# Design review: a nanobody against an Actinomycetota DUF4166 domain-containing protein

Target sequence: MQRSAPRETDAAPQLDGHWAVERRGGLLPPLIGVRKRIAGDRGVTVVGPLPGVPFRVHGLELRYEAPLSGFVDRLVPEVGGFSGRAFFHGFEYGTFALTKLERGERGVRS

Starting nanobody: QVQLVESGGGMVQPGGSLRLSCAASGFTFGSYGMSWVRRAPGKGPEWVSTITSGLGRIYYADSVKGRFTISRDNAKNTLYLQMNSLKPEDTALYYCARTYEYNGIPFPFEHWGQGTQVTVSS

The two are predicted to dock like this:
Amino acid sequence: MQRSAPRETDAAPQLDGHWAVERRGGLLPPLIGVRKRIAGDRGVTVVGPLPGVPFRVHGLELRYEAPLSGFVDRLVPEVGGFSGRAFFHGFEYGTFALTKLERGERGVRS
Amino acid sequence: QVQLVESGGGMVQPGGSLRLSCAASGFTFGSYGMSWVRRAPGKGPEWVSTITSGLGRIYYADSVKGRFTISRDNAKNTLYLQMNSLKPEDTALYYCARTYEYNGIPFPFEHWGQGTQVTVSS
């Protein structure tokens, strides 16, 4: 049980930040206002003021915790951010994009 | 315990219409969002449309906007999809699905039946 832990802290630093989520395909309904916040080996998916849905970062995988065990997002770098593939127990059910948001500095729109 | 049974599929010519139904049981139907998804032969699943619970907000995939209409009858525990102006690319096995939400974030679950086949060919 213990030997799988060492790579958890090796999450790519380029994932740190605040990300807008945009649906691209599959079974995903619209993801209006959905964001991801990532810091180190942890993050949350959040909409508005609601409590975030936590996940752990393992390389380019975002692994949700109970009660959402089995949901995993797999990220692929692309120009301007990442594409994401959403899986449930290994079954890909949707795709999305991540675009980095800036807070307290320059906004993407301004 | 959750059961979703799709019906109303069939073979139609391009430009034709079909109305799909989905009978739901085993849960409080009106409390959940509902979706239509489809799977063409040899392809992965594709989201088609969603109707939320409560106020009944409605969303469509770009490929079906203006042609398909999702609706629900909470008193009959039934979800519908009216499909007009059908095209060969609409050929697929159509499933209804319950949309799971956690803290406002949608997480689809694989609660669907065997589906109902729609075949659009000339």

The site on this DUF4166 protein was largely hydrophobic. The nanobody's framework met the target loop around Leu27 and Pro30, while CDR3 spread from target Val47 and Val53 across Leu68 to an aromatic patch around Phe71, Phe88 and Tyr93. Numbering runs sequentially along each chain, without an antibody scheme.

All structures and outcomes here were computed predictions, not laboratory measurements. Each variant was compared with the template, the best design at that point.

## The CDR2 edge and the aromatic patch

The first variant put threonine in place of Tyr59, which lay against target Pro30, and tyrosine in place of Glu110, which grazed target Phe91. Predicted binding was unchanged, and the starting design remained the template. Thr59 kept its contact and Tyr110 reached target Phe71 and Phe88, but binder Pro108 lost target Leu27, so gains and losses may have cancelled.

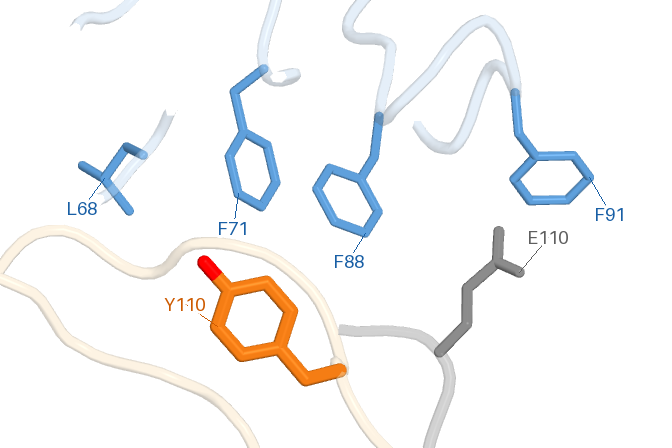
Tyrosine (orange) in place of Glu110 (gray), with target Leu68, Phe71, Phe88 and Phe91 in blue. Only one of the repeated predictions is pictured each time, with dashes for its possible hydrogen bonds; only those that persist from model to model count as bonds in the text.

Binder Phe107 sat among target Val53, Tyr64, Leu68 and Phe71, and its neighbor Pro108 touched target Leu27 and Tyr93. Isoleucine in place of Phe107, with leucine in place of Pro108, was predicted to be tolerated but was not kept. Ile107 retained only target Leu68 and Phe71, and Leu108 moved to Phe71. CDR2 gained contact with the target's Leu27 loop as binder Trp47 lost some, suggesting a compensating shift.

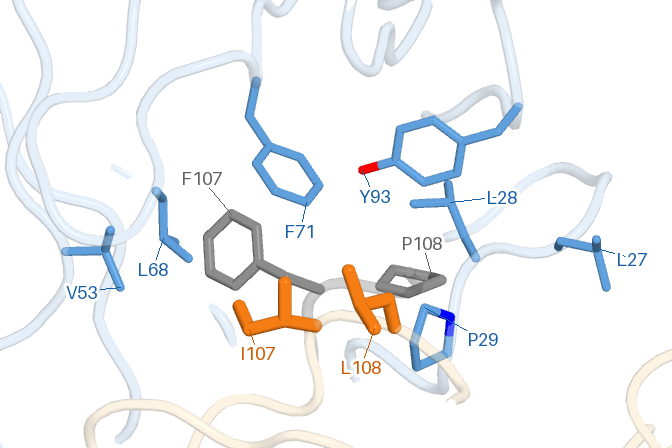
Isoleucine and leucine in place of Phe107 and Pro108, near target Leu27, Leu68, Phe71 and Tyr93.

## The middle of CDR3 and neighboring CDR2

Tyrosine went in place of Gly104, which only skimmed target Val47 and Leu50. This variant was less likely to bind, by the model, and was dropped. It could not be placed reliably; the ring may have lacked room, or the turn may have needed glycine's flexibility.

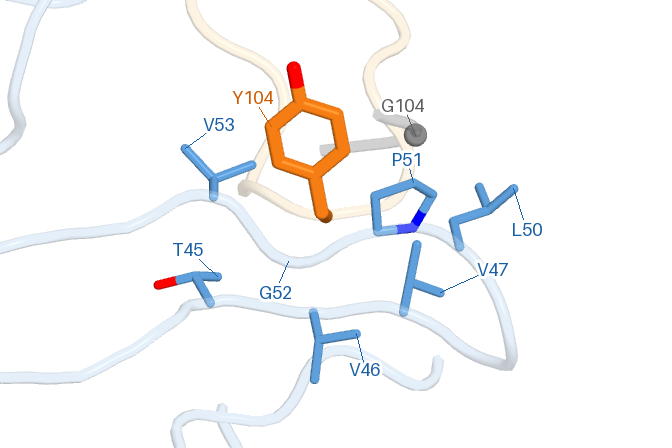
Tyrosine in place of Gly104, laid onto the template's pose beside target Val47, Leu50 and Val53.

Next came phenylalanine in place of Tyr59, over target Pro30, and arginine in place of Tyr102, whose ring covered target Val53, Pro67 and Leu68. The pair was predicted to impair binding and was set aside. With no dependable structure, the loss could not be traced to either mutation.

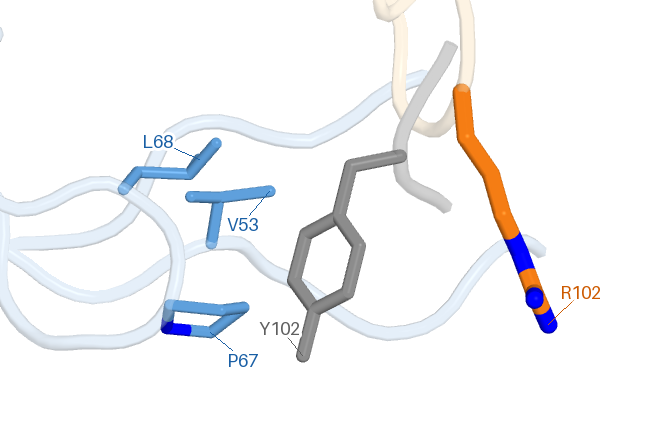
Arginine in place of Tyr102, with target Val53, Pro67 and Leu68.

Binder Pro106 rested on target Pro29 and Leu31. With tyrosine in its place, predicted binding was about the same, and the template stood. Tyr106 touched only Pro29, while binder Asn103 lost its hydrogen bond to the backbone of target Pro51 and met Gly52. That bond was apparently dispensable in this setting.

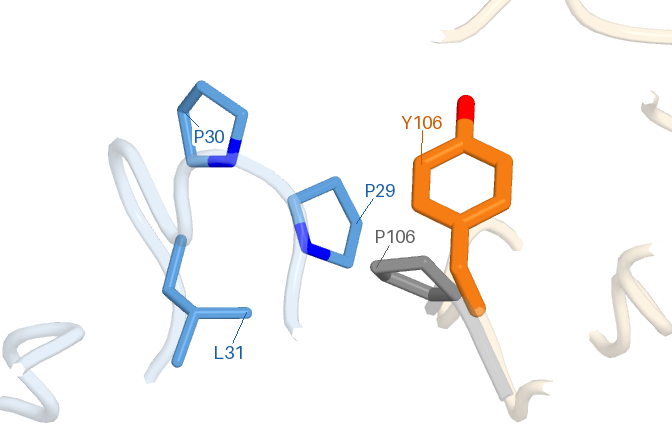
Tyrosine in place of Pro106, with target Pro29, Pro30 and Leu31.

Another variant had tryptophan in place of Asn103, which both touched and hydrogen-bonded to target Pro51. Predicted binding was reduced, so asparagine stayed. The binding position was uncertain, but a small polar side chain plausibly suited this stretch of backbone better than a bulky indole.

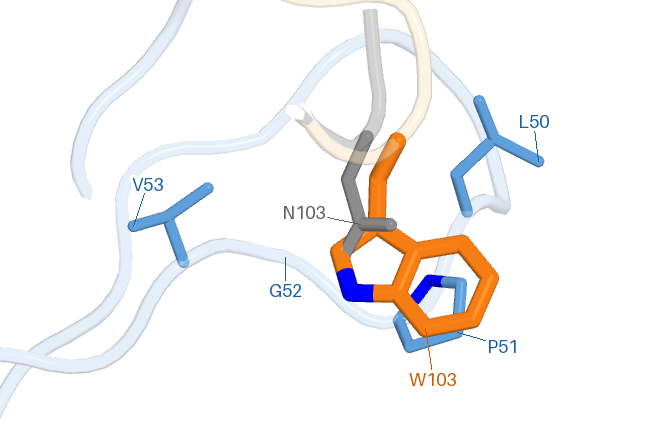
Tryptophan in place of Asn103, beside target Leu50, Pro51, Gly52 and Val53.

## The hydrophobic surface around target Leu68

Glutamate in place of Thr50, which brushed target Pro29, was combined with leucine in place of Phe107, the ring among target Val53, Tyr64, Leu68 and Phe71. The combination was predicted to be damaging and was discarded. No clear complex emerged. A charge beside a nonpolar loop, the missing ring, or both could have been responsible.

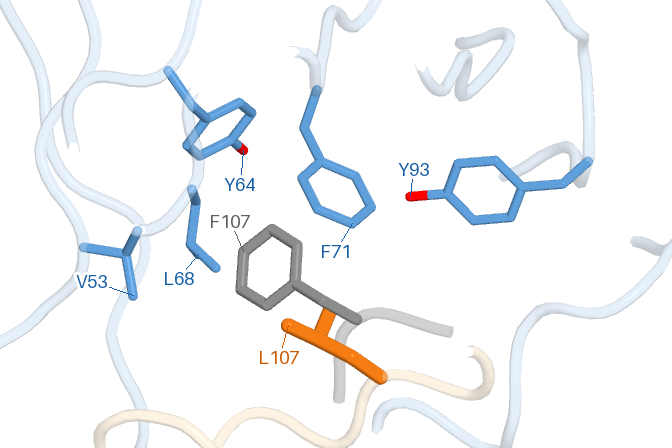
Leucine in place of Phe107, among target Val53, Tyr64, Leu68, Phe71 and Tyr93.

Methionine in place of Phe107 was then tried alone in that same cluster. It was predicted to diminish binding and was not retained. The model could not settle on an arrangement. Hydrophobicity alone seemed insufficient, perhaps because a flexible chain supported the loop less well than a rigid ring.

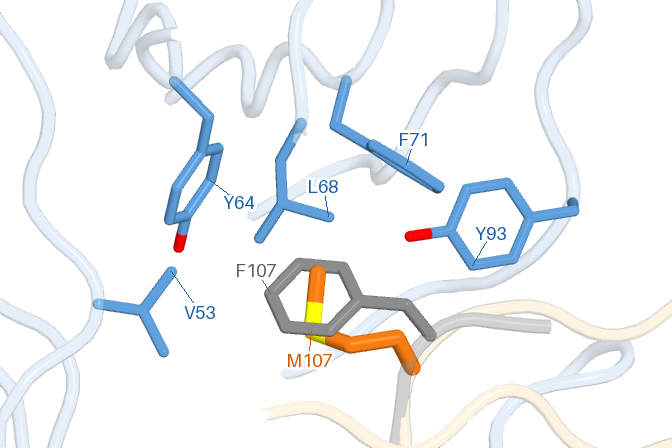
Methionine in place of Phe107, facing target Val53, Tyr64, Leu68 and Phe71.

Tryptophan in place of Tyr102 enlarged the ring lying on target Val53, Pro67 and Leu68. By the model, this variant was less likely to bind, and tyrosine stayed. Its contacts could not be read with confidence, though the wider ring may have fitted poorly.

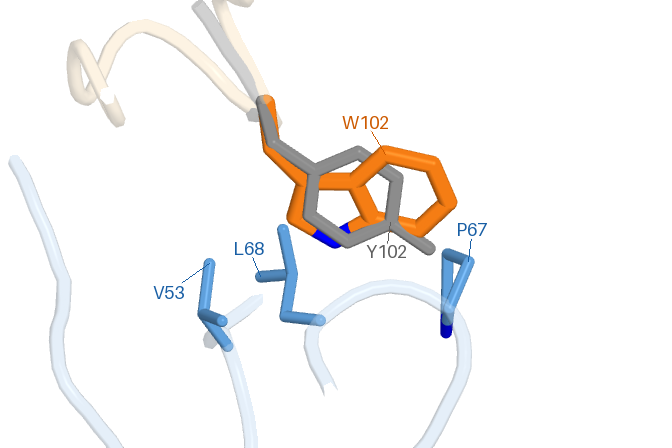
Tryptophan in place of Tyr102, with target Val53, Pro67 and Leu68.

Glycine in place of Phe107 removed the side chain facing target Val53, Tyr64, Leu68 and Phe71. Predicted binding was reduced, leaving the starting design as the template. No reliable placement was found; lost hydrophobic burial and a looser loop were both plausible causes.

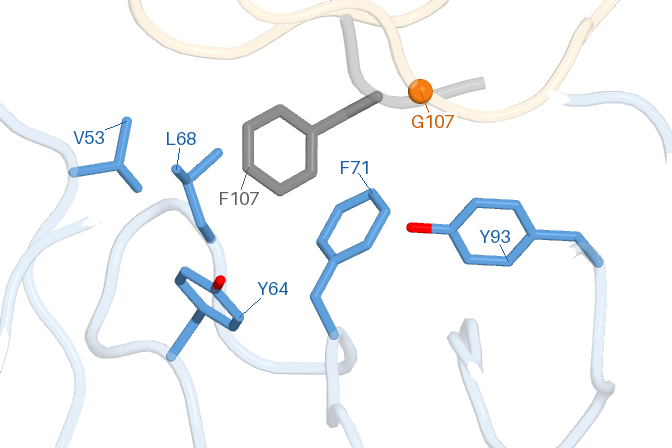
Glycine in place of Phe107, with target Val53, Tyr64, Leu68 and Phe71.

## CDR3 between target Leu27 and Leu68

Glycine went in place of Pro108, which touched target Leu27 and Tyr93, and proline in place of Phe109, which touched target Phe88. The pair was predicted to boost binding greatly and became the template. Gly108 made only glancing contact, while Pro109 took up target Leu27. Binder Thr50, Tyr59 and Asn103 gained target Pro29, Ile32 and Val53, respectively, although binder Trp47 lost target Leu28 and binder Trp112 lost Leu27. Moving the proline along by one position probably let CDR3 seat differently, but neither mutation was tested alone.

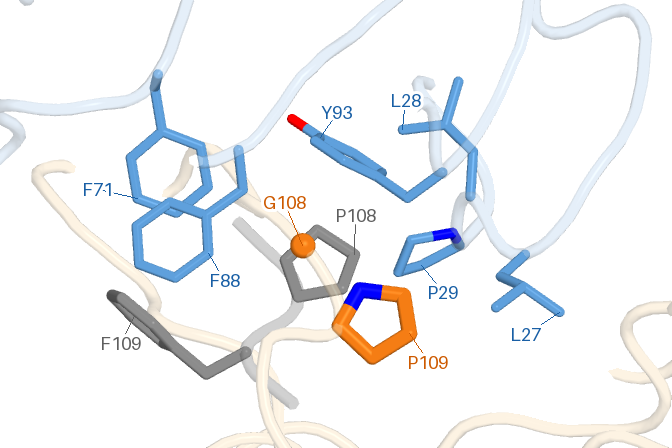
Glycine and proline in place of Pro108 and Phe109, near target Leu27, Pro29, Phe88 and Tyr93.

On this template, lysine in place of Thr99, which grazed target Pro29, accompanied methionine in place of Phe107, still in the cluster around target Leu68. Predicted binding was sharply reduced, and neither was kept. The complex was poorly defined. Methionine had already been unfavorable alone, and a charge near Pro29 may have added to the cost.

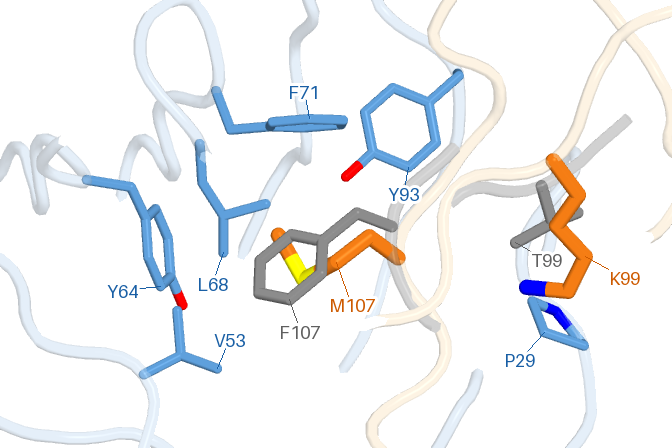
Lysine and methionine in place of Thr99 and Phe107, with target Pro29, Val53, Leu68 and Phe71.

Arginine in place of Tyr102 returned as a single mutation, at the contact with target Val53, Pro67 and Leu68. It was predicted to be tolerated, and the template stood. Arg102 kept Val53 and Leu68, probably through its aliphatic stem, but lost Pro67. Binder Trp47 and Tyr59 also let go of target Pro29 and Ile32, respectively.

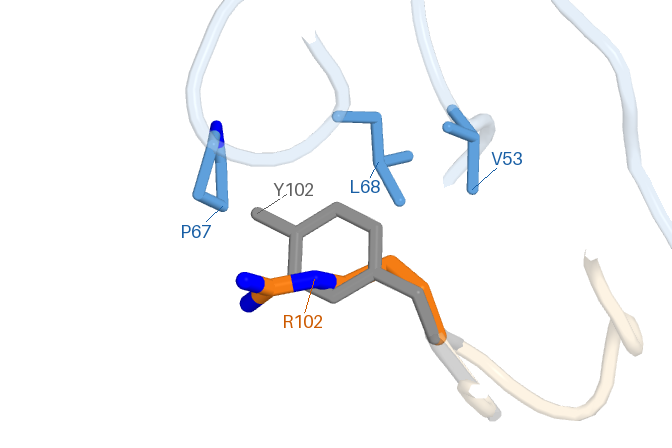
Arginine in place of Tyr102, beside target Val53, Pro67 and Leu68.

## Target Pro29 and Pro30

Valine in place of Thr99 exchanged a hydroxyl for a methyl group at the fringe of target Pro29. The mutation was predicted to improve binding and was carried into the template. Val99 now sat against Pro29, with no other contact changes. A nonpolar side chain of similar shape likely matched the proline ring better.

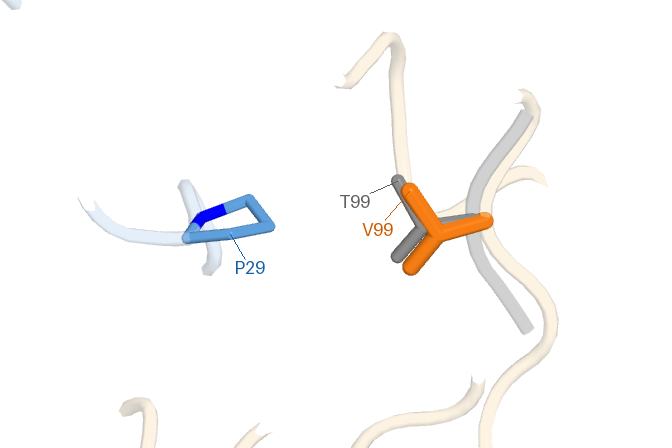
Valine in place of Thr99, next to target Pro29.

Phenylalanine in place of Tyr59 took the hydroxyl off the ring over target Pro30. Predicted binding was essentially unchanged, so tyrosine stayed. Phe59 touched target Pro30 and Ile32, suggesting that the hydroxyl contributed little.

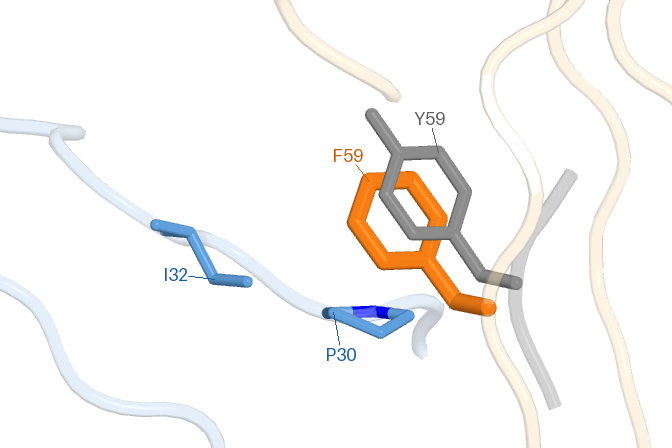
Phenylalanine in place of Tyr59, with target Pro30 and Ile32.

Leucine in place of Tyr59 brought a branched side chain to the same contact with target Pro30. It was predicted to impair binding and was dropped. Leu59 still touched Pro30, so the contacts did not explain the loss. Nor was a ring clearly required, since threonine had been tolerated in an earlier pair.

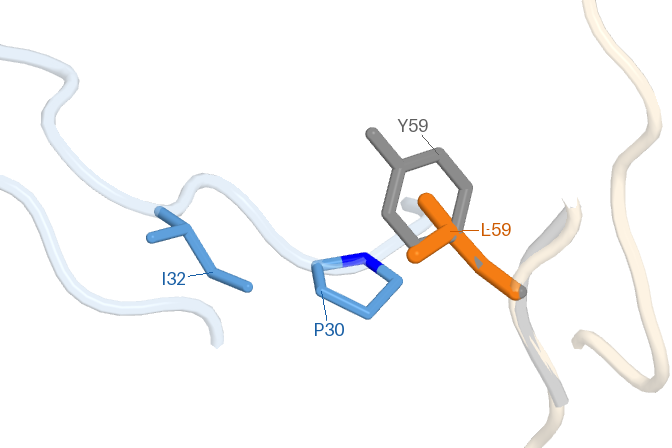
Leucine in place of Tyr59, with target Pro30 and Ile32.

## The end of CDR3 and the aromatic patch

Phenylalanine went in place of Gly108, which lightly bordered target Leu27, Leu28, Pro29, Phe71 and Tyr93, and leucine in place of Glu110, which by now lay against target Phe71 and Phe88. The variant was far less likely to bind, by the model, and was not adopted. Phe108 reached target Leu27, Phe71, Phe88, Phe91 and Tyr93, while Leu110 kept only Phe88. However, binder Val99 lost target Pro29, and binder Asn103 lost target Val53 and switched its hydrogen bond from Pro51 to Gly52. The pair may have gained local contact by displacing the rest of CDR3.

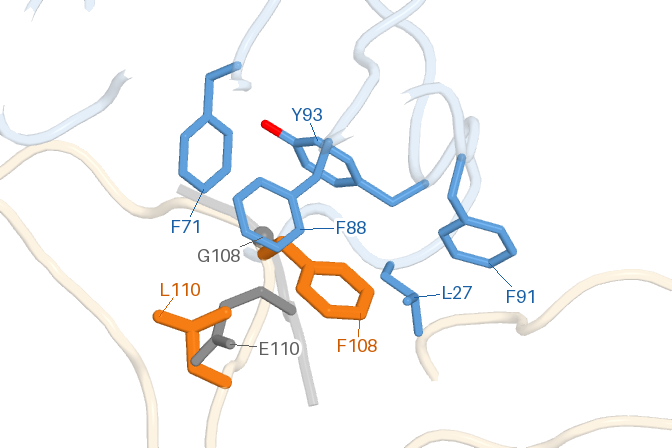
Phenylalanine and leucine in place of Gly108 and Glu110, among target Leu27, Phe71, Phe88, Phe91 and Tyr93.

## The interface as a whole

The best design carried valine in place of Thr99, glycine in place of Pro108 and proline in place of Phe109. Its interface was confidently modelled, and predicted binding was greatly improved over the start.

Final nanobody: QVQLVESGGGMVQPGGSLRLSCAASGFTFGSYGMSWVRRAPGKGPEWVSTITSGLGRIYYADSVKGRFTISRDNAKNTLYLQMNSLKPEDTALYYCARVYEYNGIPFGPEHWGQGTQVTVSS

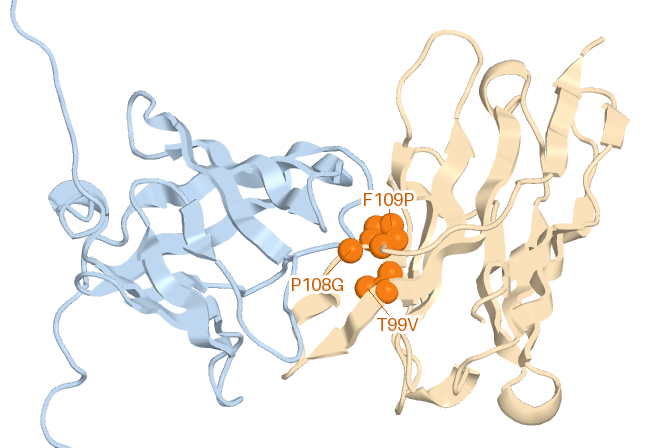
The final complex, with the target pale blue, the binder pale orange and side chains that differ from the start as orange spheres.

The predictions favored a mostly nonpolar binding face. Binder Val37, Pro45, Trp47 and Pro109 gathered around target Leu27, Val99 and Pro106 met target Pro29, and Ile105 lay along target Thr45 to Val47. Among the positions varied, the model favored keeping phenylalanine at 107 for the cluster around target Leu68, a small hydrophobic side chain at 99, the glycine and proline pair at 108 and 109, and compact Asn103 and Gly104. On the later templates, position 59 accepted tyrosine or phenylalanine and position 102 tyrosine or arginine, although the two replacements together were unfavorable in the starting design.

The predictions argued against tryptophan at binder positions 102 or 103, tyrosine at 104, leucine at 59, and methionine or glycine at 107. Charges at 50 or 99 and phenylalanine at 108 also warranted caution, though each appeared only in a pair. Overall, the fit of the whole CDR3 loop seemed to matter more than added hydrophobic bulk.